# Fitting a helical minibinder to a Butirosin biosynthesis protein H domain

This site mixes aliphatic and aromatic side chains with charged groups and exposed backbone, so a binder has to cover greasy surface without stranding polar atoms. The target is a Butirosin biosynthesis protein H N-terminal domain-containing protein from Thermogemmatispora, and the binder has 78 residues and two main helices. All structures and binding outcomes here are computed, not measured.

Target sequence: MALQAAGAERDWLPEPGFLECLTTLPFGKLYLELPTGPQVFFSNAAVNPNQGISLALKTLGWSCQEWPSSQDAASVDERQALATLRAAVEEQPALVGPLDLGWLTYHPEHSYLRGADHFALVLAVHDEYVLLHDPQKYPYAWLPVRDFLEAWRAEKIGYPHAPFTLRMRFRAQERPAPERAVLIARTLSLIRAQWGQSFEGPVLYSGVAALKRLMVALQADRWSHLLERQLVNFVLPLASRRLLDAALFLSEAGLAAAATCLQEQALLCGRAQWFLGQRKRQALQDCLQRLVVLEKELPALLAG

Starting binder: VDRFDFFDPGFFDDDFSVVYSLADISNDTSEFLLFLVDLLLDDNGGDDDGLSPEDIELIREIKEAFRYIYSIVYNRND

Structure prediction before any mutation:
Amino acid sequence: MALQAAGAERDWLPEPGFLECLTTLPFGKLYLELPTGPQVFFSNAAVNPNQGISLALKTLGWSCQEWPSSQDAASVDERQALATLRAAVEEQPALVGPLDLGWLTYHPEHSYLRGADHFALVLAVHDEYVLLHDPQKYPYAWLPVRDFLEAWRAEKIGYPHAPFTLRMRFRAQERPAPERAVLIARTLSLIRAQWGQSFEGPVLYSGVAALKRLMVALQADRWSHLLERQLVNFVLPLASRRLLDAALFLSEAGLAAAATCLQEQALLCGRAQWFLGQRKRQALQDCLQRLVVLEKELPALLAG
Amino acid sequence: VDRFDFFDPGFFDDDFSVVYSLADISNDTSEFLLFLVDLLLDDNGGDDDGLSPEDIELIREIKEAFRYIYSIVYNRND
Repeated sequence: MALQAAGAERDWLPEPGFLECLTTLPFGKLYLELPTGPQVFFSNAAVNPNQGISLALKTLGWSCQEWPSSQDAASVDERQALATLRAAVEEQPALVGPLDLGWLTYHPEHSYLRGADHFALVLAVHDEYVLLHDPQKYPYAWLPVRDFLEAWRAEKIGYPHAPFTLRMRFRAQERPAPERAVLIARTLSLIRAQWGQSFEGPVLYSGVAALKRLMVALQADRWSHLLERQLVNFVLPLASRRLLDAALFLSEAGLAAAATCLQEQALLCGRAQWFLGQRKRQALQDCLQRLVVLEKELPALLAG
Repeated sequence: VDRFDFFDPGFFDDDFSVVYSLADISNDTSEFLLFLVDLLLDDNGGDDDGLSPEDIELIREIKEAFRYIYSIVYNRND
């Protein structure tokens, strides 16, 4: 009953790449200047993970009940929070987060991860433990209630949230379900509303500025070893997949030039990953320069 | 089991596949930190020696950088 009530009656299932685009996360590039060296992420700084989830749900035409409802988050009783969650999961699984990953004691390295945010589905609340589906490869995670409550209080998470934040009673509210083209149009409206937000340093660089800073960092005679590992093993492989997903997303909306732009960026990320790993310096710089050109063109192509 | 169709061959009901995917999405910070901890532990011999004080400080600084991003973003949007 509860699972059917949550059901989206669709003739298609949104794939993970499409859902990620609804959060707007794929539509940005960041460079951070840190004392220990630069770091790069091909992601949108305009949205934190908690906001991204809310944007995607709203775009999908889904509703859910968010708890706690109010401004007095510091007055929320742990007992009340746990009782609310227990009642919710008797109807259907509930989404909790942000959680402090450092208190998710089923992760072997959790103690290094205090202050890192995380989201998970709660399946059941028992007297001594909570049962979770953690998308980071821990289905049926068993977590003592005391550890769960510390994670769920989330005091060290750096973006605005209430302690003990939960989303429950998911329901596909719009009938019939919106077409993919409608969902894409809603997302483009969000991206355009975020337009013009840019960062030019000295700590955070975005978009074209981020790519130009990356080119400078990779022109040095000796590269940061961490930056190279981050790019080769994490950023560039993820960017290739994410940008291709975004290109397909825009292609469905009929934004062919924008889609082609992002598809070429995805291709260049794959080439850059190999060139960087093989120390092909000039070829790498040529890829990055082409990325700069494409990133400069992108806003006009997204405008339509 | 009857409330949790996740256990069938179609591991997720369509609805909970969507919610589960959203729980996984938008978490670059935590995914990078998990990758980095594994990497640094491998460099230390991959075993129970743990991370060096220098490596722990690097992890702390990365966490602080993300707090800075969110602070800058919210102040900018005021």

Each round makes its replacements in the running best, which at first is the starting binder.

## Round 1: Val18 to Tyr

The Val18 to Tyr variant is predicted to bind more weakly than the running best, which stays. On the first helix, valine rests against the target's Pro14, Leu19 and Trp62. Tyrosine gives up Leu19, reaches Trp12, Leu13 and Leu60, and hydrogen-bonds to the Trp12 backbone. The binder's neighbouring Val19 loses the target's Trp62, so the ring may disturb packing that suits a compact side chain.

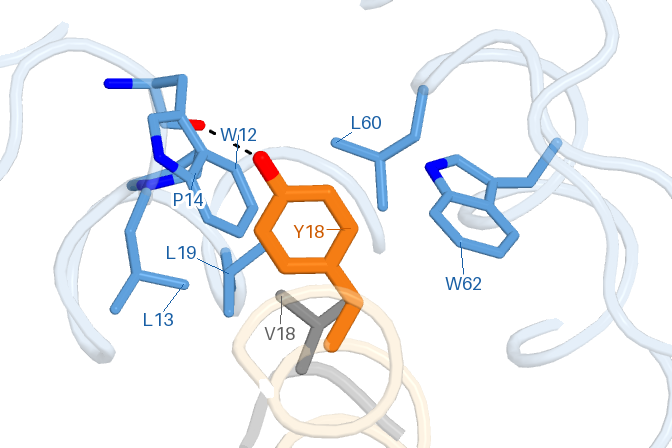
Val18 to Tyr near the target's Trp12, Pro14, Leu19 and Trp62, with the old side chain gray, the new one orange and target residues blue. These views use one predicted model apiece and draw its polar contacts as dashes; the text counts only contacts that most of the models share.

## Round 2: Phe4 to Ala, Ile25 to Arg, Leu51 to Phe

With Phe4 to Ala, Ile25 to Arg and Leu51 to Phe, the variant performs worse than the running best in the prediction and is dropped. Position 4 has no lasting contact either way. Arg25 trades isoleucine's packing on the target's Leu19 and Thr23 for salt bridges to Glu20 and Asp245, but also approaches the like-charged Arg241. Phe51 keeps the target's Tyr112 while losing a backbone hydrogen bond to it. Either change could be costly.

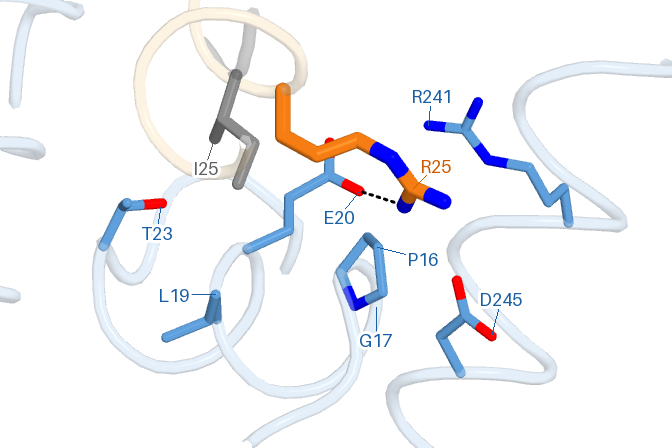
Ile25 to Arg among the target's Leu19, Glu20, Thr23, Arg241 and Asp245.

## Round 3: Arg3 to Gly, Ile62 to Glu

Arg3 to Gly with Ile62 to Glu is predicted to preserve affinity, and the running best stands. Position 3 stays free of the target. On the second helix, Ile62 only grazes the target's Gln39, whereas glutamate hydrogen-bonds to it and to Thr36. Those bonds may merely repay the cost of stripping water from a carboxylate.

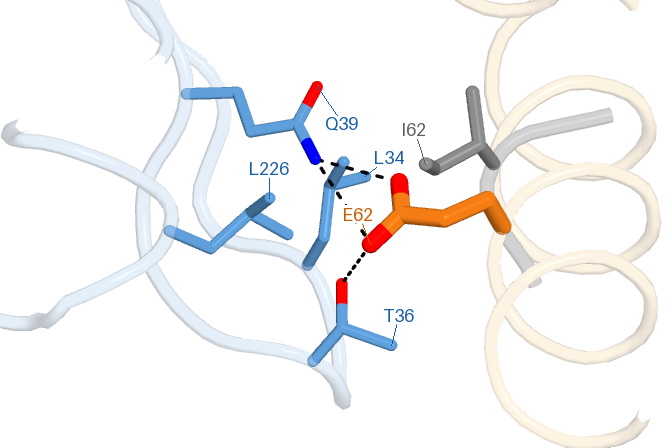
Ile62 to Glu beside the target's Thr36, Gln39 and Leu226.

## Round 4: Val19 to Gly, Ser30 to Arg, Tyr70 to Thr

Given Val19 to Gly, Ser30 to Arg and Tyr70 to Thr, the variant is expected to fall short of the running best and is set aside. Glycine largely vacates valine's hydrophobic seat on the target's Trp62, Leu95 and Phe170, and is also a poor helix former. Arg30 exchanges serine's hydrogen bonds to the target's Asp117 for one to His118. Thr70 keeps the target's Tyr159 but loses Asn48 and Pro49. Lost packing is a plausible cause, though no replacement is tested alone.

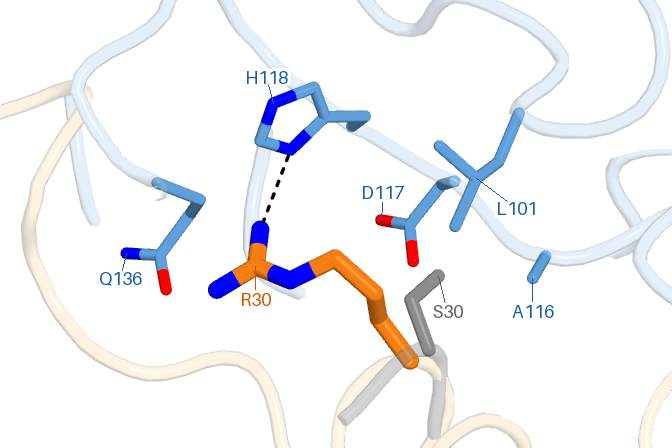
Ser30 to Arg near the target's Leu101, Asp117, His118 and Gln136.

## Round 5: Ile69 to Leu

Of the running best and the Ile69 to Leu variant, the better predicted binder is the variant, which takes over. This second-helix position moves from the target's Leu32 to Ala45 and Leu204. Leucine branches farther from the backbone and favors a helix more than isoleucine does, so it probably sits more comfortably on this nonpolar patch.

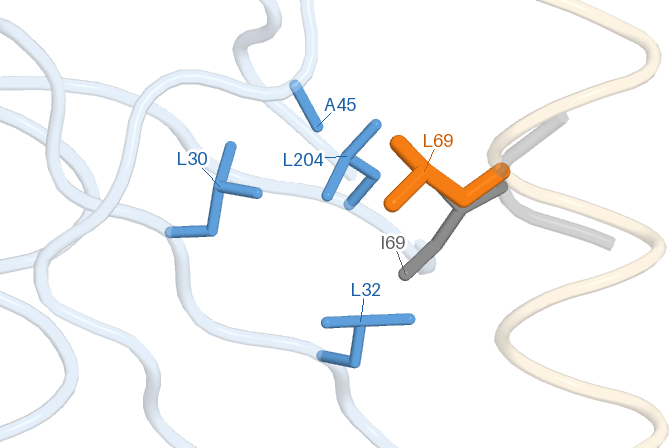
Ile69 to Leu among the target's Leu30, Leu32, Ala45 and Leu204.

## Round 6: Phe6 to Ile, Ala23 to Asn, Tyr70 to Gln

Carrying Phe6 to Ile, Ala23 to Asn and Tyr70 to Gln, the binder is modelled to underperform the running best, which is retained. Ile6 picks up the target's Tyr140. Asn23 leaves alanine's contact with the target's Phe119, pressing on Ala120, Leu121 and Pro135 and bonding to the His133 backbone. Gln70 bonds to the target's Gly158 backbone but loses Asn48 and Pro49. The pose shifts and first-helix packing slips, perhaps because position 23 has little room for an amide.

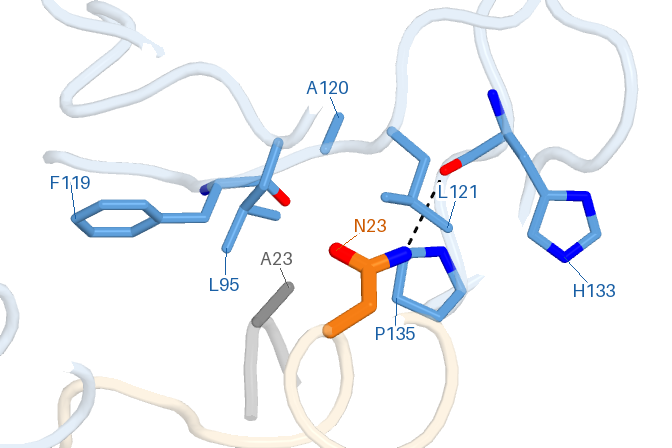
Ala23 to Asn near the target's Phe119, Leu121, His133 and Pro135.

## Round 7: Phe16 to Met, Tyr70 to His, Val73 to Gly

For Phe16 to Met, Tyr70 to His and Val73 to Gly, predicted binding is stronger than that of the running best, and all three carry forward. Phe16 has no settled contact at this stage, while flexible methionine lies against the target's Gln92, Pro93 and Leu121. His70 keeps the target's Asn48 and Tyr159 and adds a hydrogen bond to the Ala45 backbone. Gly73 surrenders most of valine's packing in that same region, possibly making room for histidine. The credit belongs to the set.

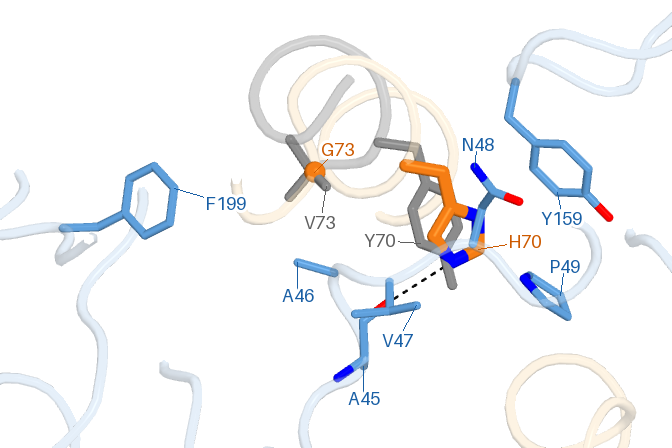
Tyr70 to His and Val73 to Gly near the target's Ala45, Asn48, Tyr159 and Phe199.

## Round 8: Phe12 to Leu, Lys63 to Ile

With Phe12 to Leu and Lys63 to Ile, the variant performs better in the prediction and becomes the running best. Leu12 keeps the target's Leu121 and His133 but releases Pro93, and the binder's nearby Gly10 gains a backbone hydrogen bond to His133. Lys63 bonds to the backbone of the target's Tyr112 and Arg114; isoleucine instead packs on Leu113, Gly115 and Ala116. That loop may prefer nonpolar cover to a charge, although either replacement could supply the gain.

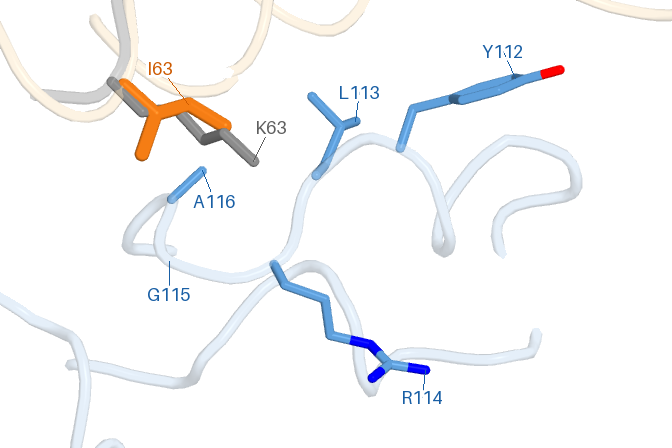
Lys63 to Ile against the target's loop from Tyr112 to Ala116.

## Round 9: Met16 to Gln, Leu22 to Lys

Met16 to Gln with Leu22 to Lys is predicted to reduce affinity sharply, and both are discarded. Glutamine abandons methionine's contacts with the target's Gln92, Pro93, Leu121 and Phe170, only brushing His133. Lysine finds no stable partner where leucine touches the target's Leu19 and Leu57. The likely reason is that two hydrophobic anchors on the first helix turn polar at once.

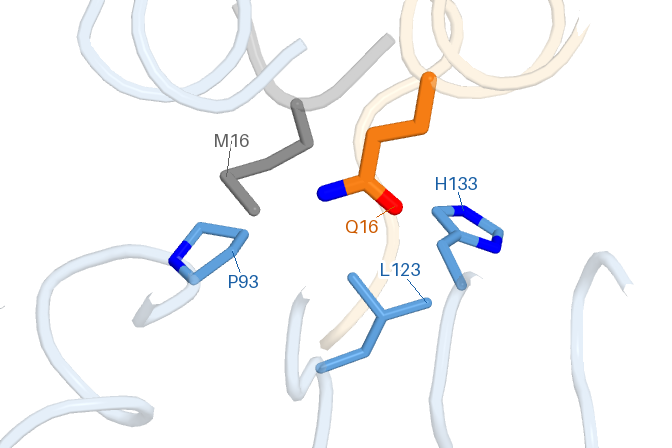
Met16 to Gln near the target's Pro93, Leu123 and His133, with the old binder laid onto the new pose.

## Round 10: Asp28 to Gln, Arg67 to Ser

Given Asp28 to Gln and Arg67 to Ser, the variant is expected to equal the running best, which remains. Gln28 replaces aspartate's salt bridge to the target's Arg242 with hydrogen bonds to Arg242 and Glu20. Ser67 loses arginine's bond to the target's Lys156 backbone but still touches Gly158. Neither charge appears essential.

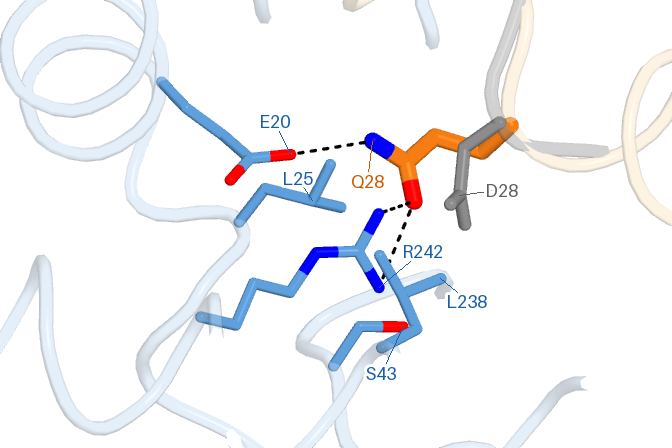
Asp28 to Gln near the target's Glu20, Leu25 and Arg242.

## Round 11: Asp8 to Thr

Between the running best and the Asp8 to Thr variant, neither is the better predicted binder, so aspartate stays. Threonine loses the hydrogen bond and packing with the target's Tyr140, and the binder's Gly10 lets go of the target's His133. These contacts from the N-terminal loop seem to contribute little.

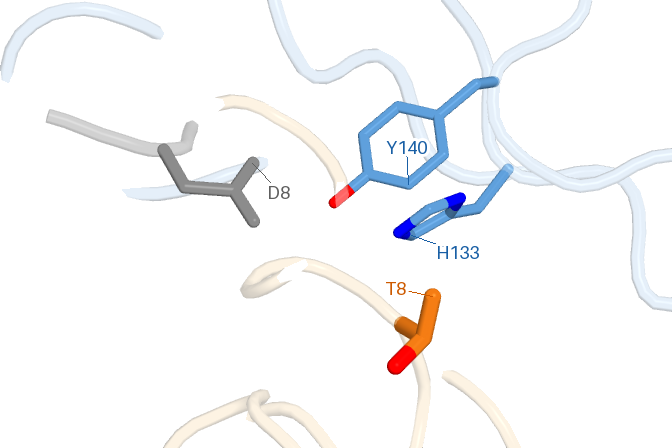
Asp8 to Thr near the target's His133 and Tyr140, with the old binder laid onto the new pose.

## Round 12: Gly10 to Pro, Arg67 to Asn, Asn75 to Lys

Carrying Gly10 to Pro, Arg67 to Asn and Asn75 to Lys, the binder matches the running best in the model and is not adopted. Pro10 forfeits the backbone bond to the target's His133. Asn67 bonds to the backbone of the target's Gly115 and Gly158 in place of Lys156. Position 75 loses only a glancing contact with the target's Gln51. Position 67 again looks tolerant of different polar groups.

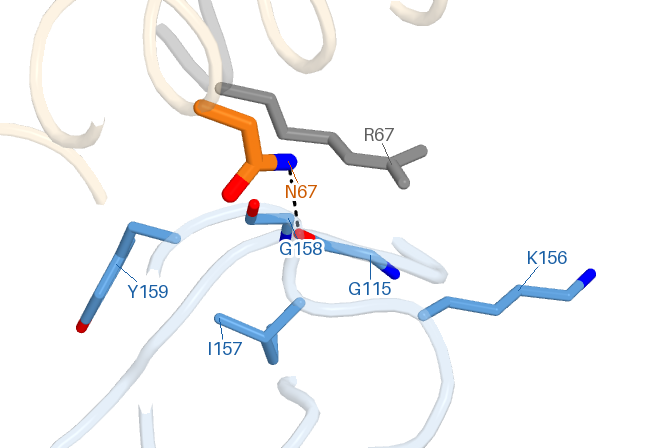
Arg67 to Asn near the target's Gly115, Lys156, Ile157 and Gly158.

## Round 13: Leu22 to Asp, Ile25 to Leu, Leu33 to Lys

For Leu22 to Asp, Ile25 to Leu and Leu33 to Lys, predicted binding is far weaker than that of the running best, which holds. Asp22 leaves the target's Leu19 and Leu57 for Ile53, putting a carboxylate against hydrocarbon. Leu25 keeps the target's Leu19 and Glu20 but loses Thr23. Lys33, replacing a marginal leucine contact, forms a salt bridge with the target's Asp117. The binder's Val18 and Ala23 also lose packing. As in round 9, a charge at position 22 is a leading suspect, though never isolated.

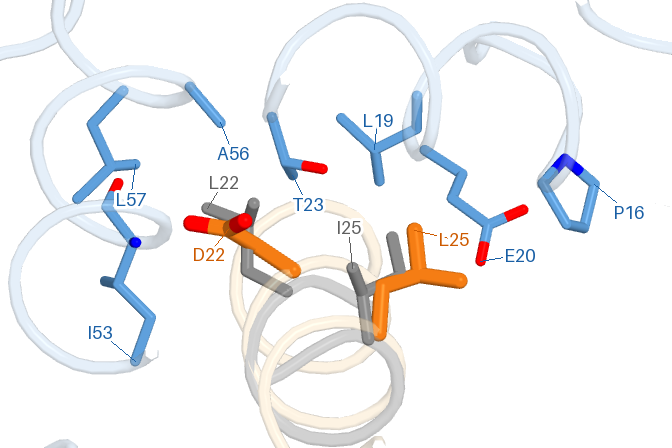
Ile25 to Leu and Leu22 to Asp near the target's Leu19, Thr23, Ile53 and Leu57.

## Round 14: Tyr68 to Phe

The Tyr68 to Phe variant is predicted to perform on par with the running best, so tyrosine stays. Tyr68 just skims the target's Val203, and phenylalanine makes no persistent contact, so the hydroxyl appears dispensable.

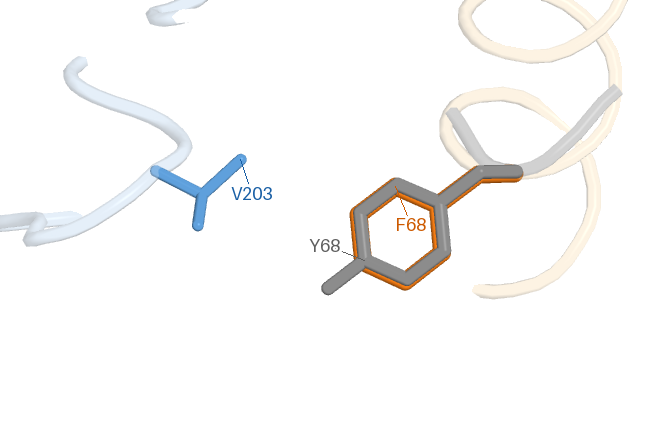
Tyr68 to Phe near the target's Val203.

## The best design

The round 8 design is the overall best, with a confidently modelled interface and far better predicted binding than the start. It carries Phe12 to Leu, Phe16 to Met, Lys63 to Ile, Ile69 to Leu, Tyr70 to His and Val73 to Gly.

Final binder: VDRFDFFDPGFLDDDMSVVYSLADISNDTSEFLLFLVDLLLDDNGGDDDGLSPEDIELIREIIEAFRYLHSIGYNRND

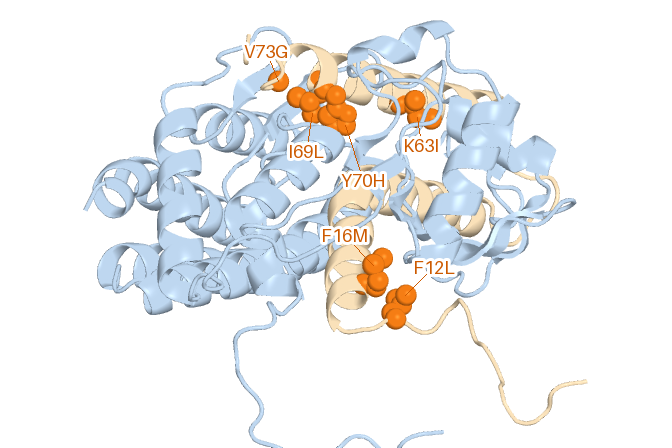
The whole final complex, target pale blue and binder pale orange, with side chains that differ from the start as orange spheres.

## What this target wants

The predictions favor a nonpolar, modestly sized face on the binder's first helix: Met16, Val18, Val19, Leu22, Ala23 and Ile25, set against the target's Leu19, Leu57, Trp62, Leu95, Phe119, Leu121 and Phe170. Farther along, the binder's Phe32 and Phe35 cover the target's Phe234, though neither is varied.

On the second helix, they favor leucine at 69, the only gain traced to a single replacement. Ile63 comes paired with Leu12, and the hydrogen-bonding ring of His70 comes with Met16 and Gly73. Binder positions 8, 10, 28, 62, 67 and 68 look forgiving.

The predictions argue most strongly against a charge at binder position 22. They also discourage tyrosine at 18 and, on evidence from combined replacements, polar residues at 16 or 23, glycine at 19 and arginine at 25. New hydrogen bonds and salt bridges do not appear to make up for disturbed hydrophobic packing.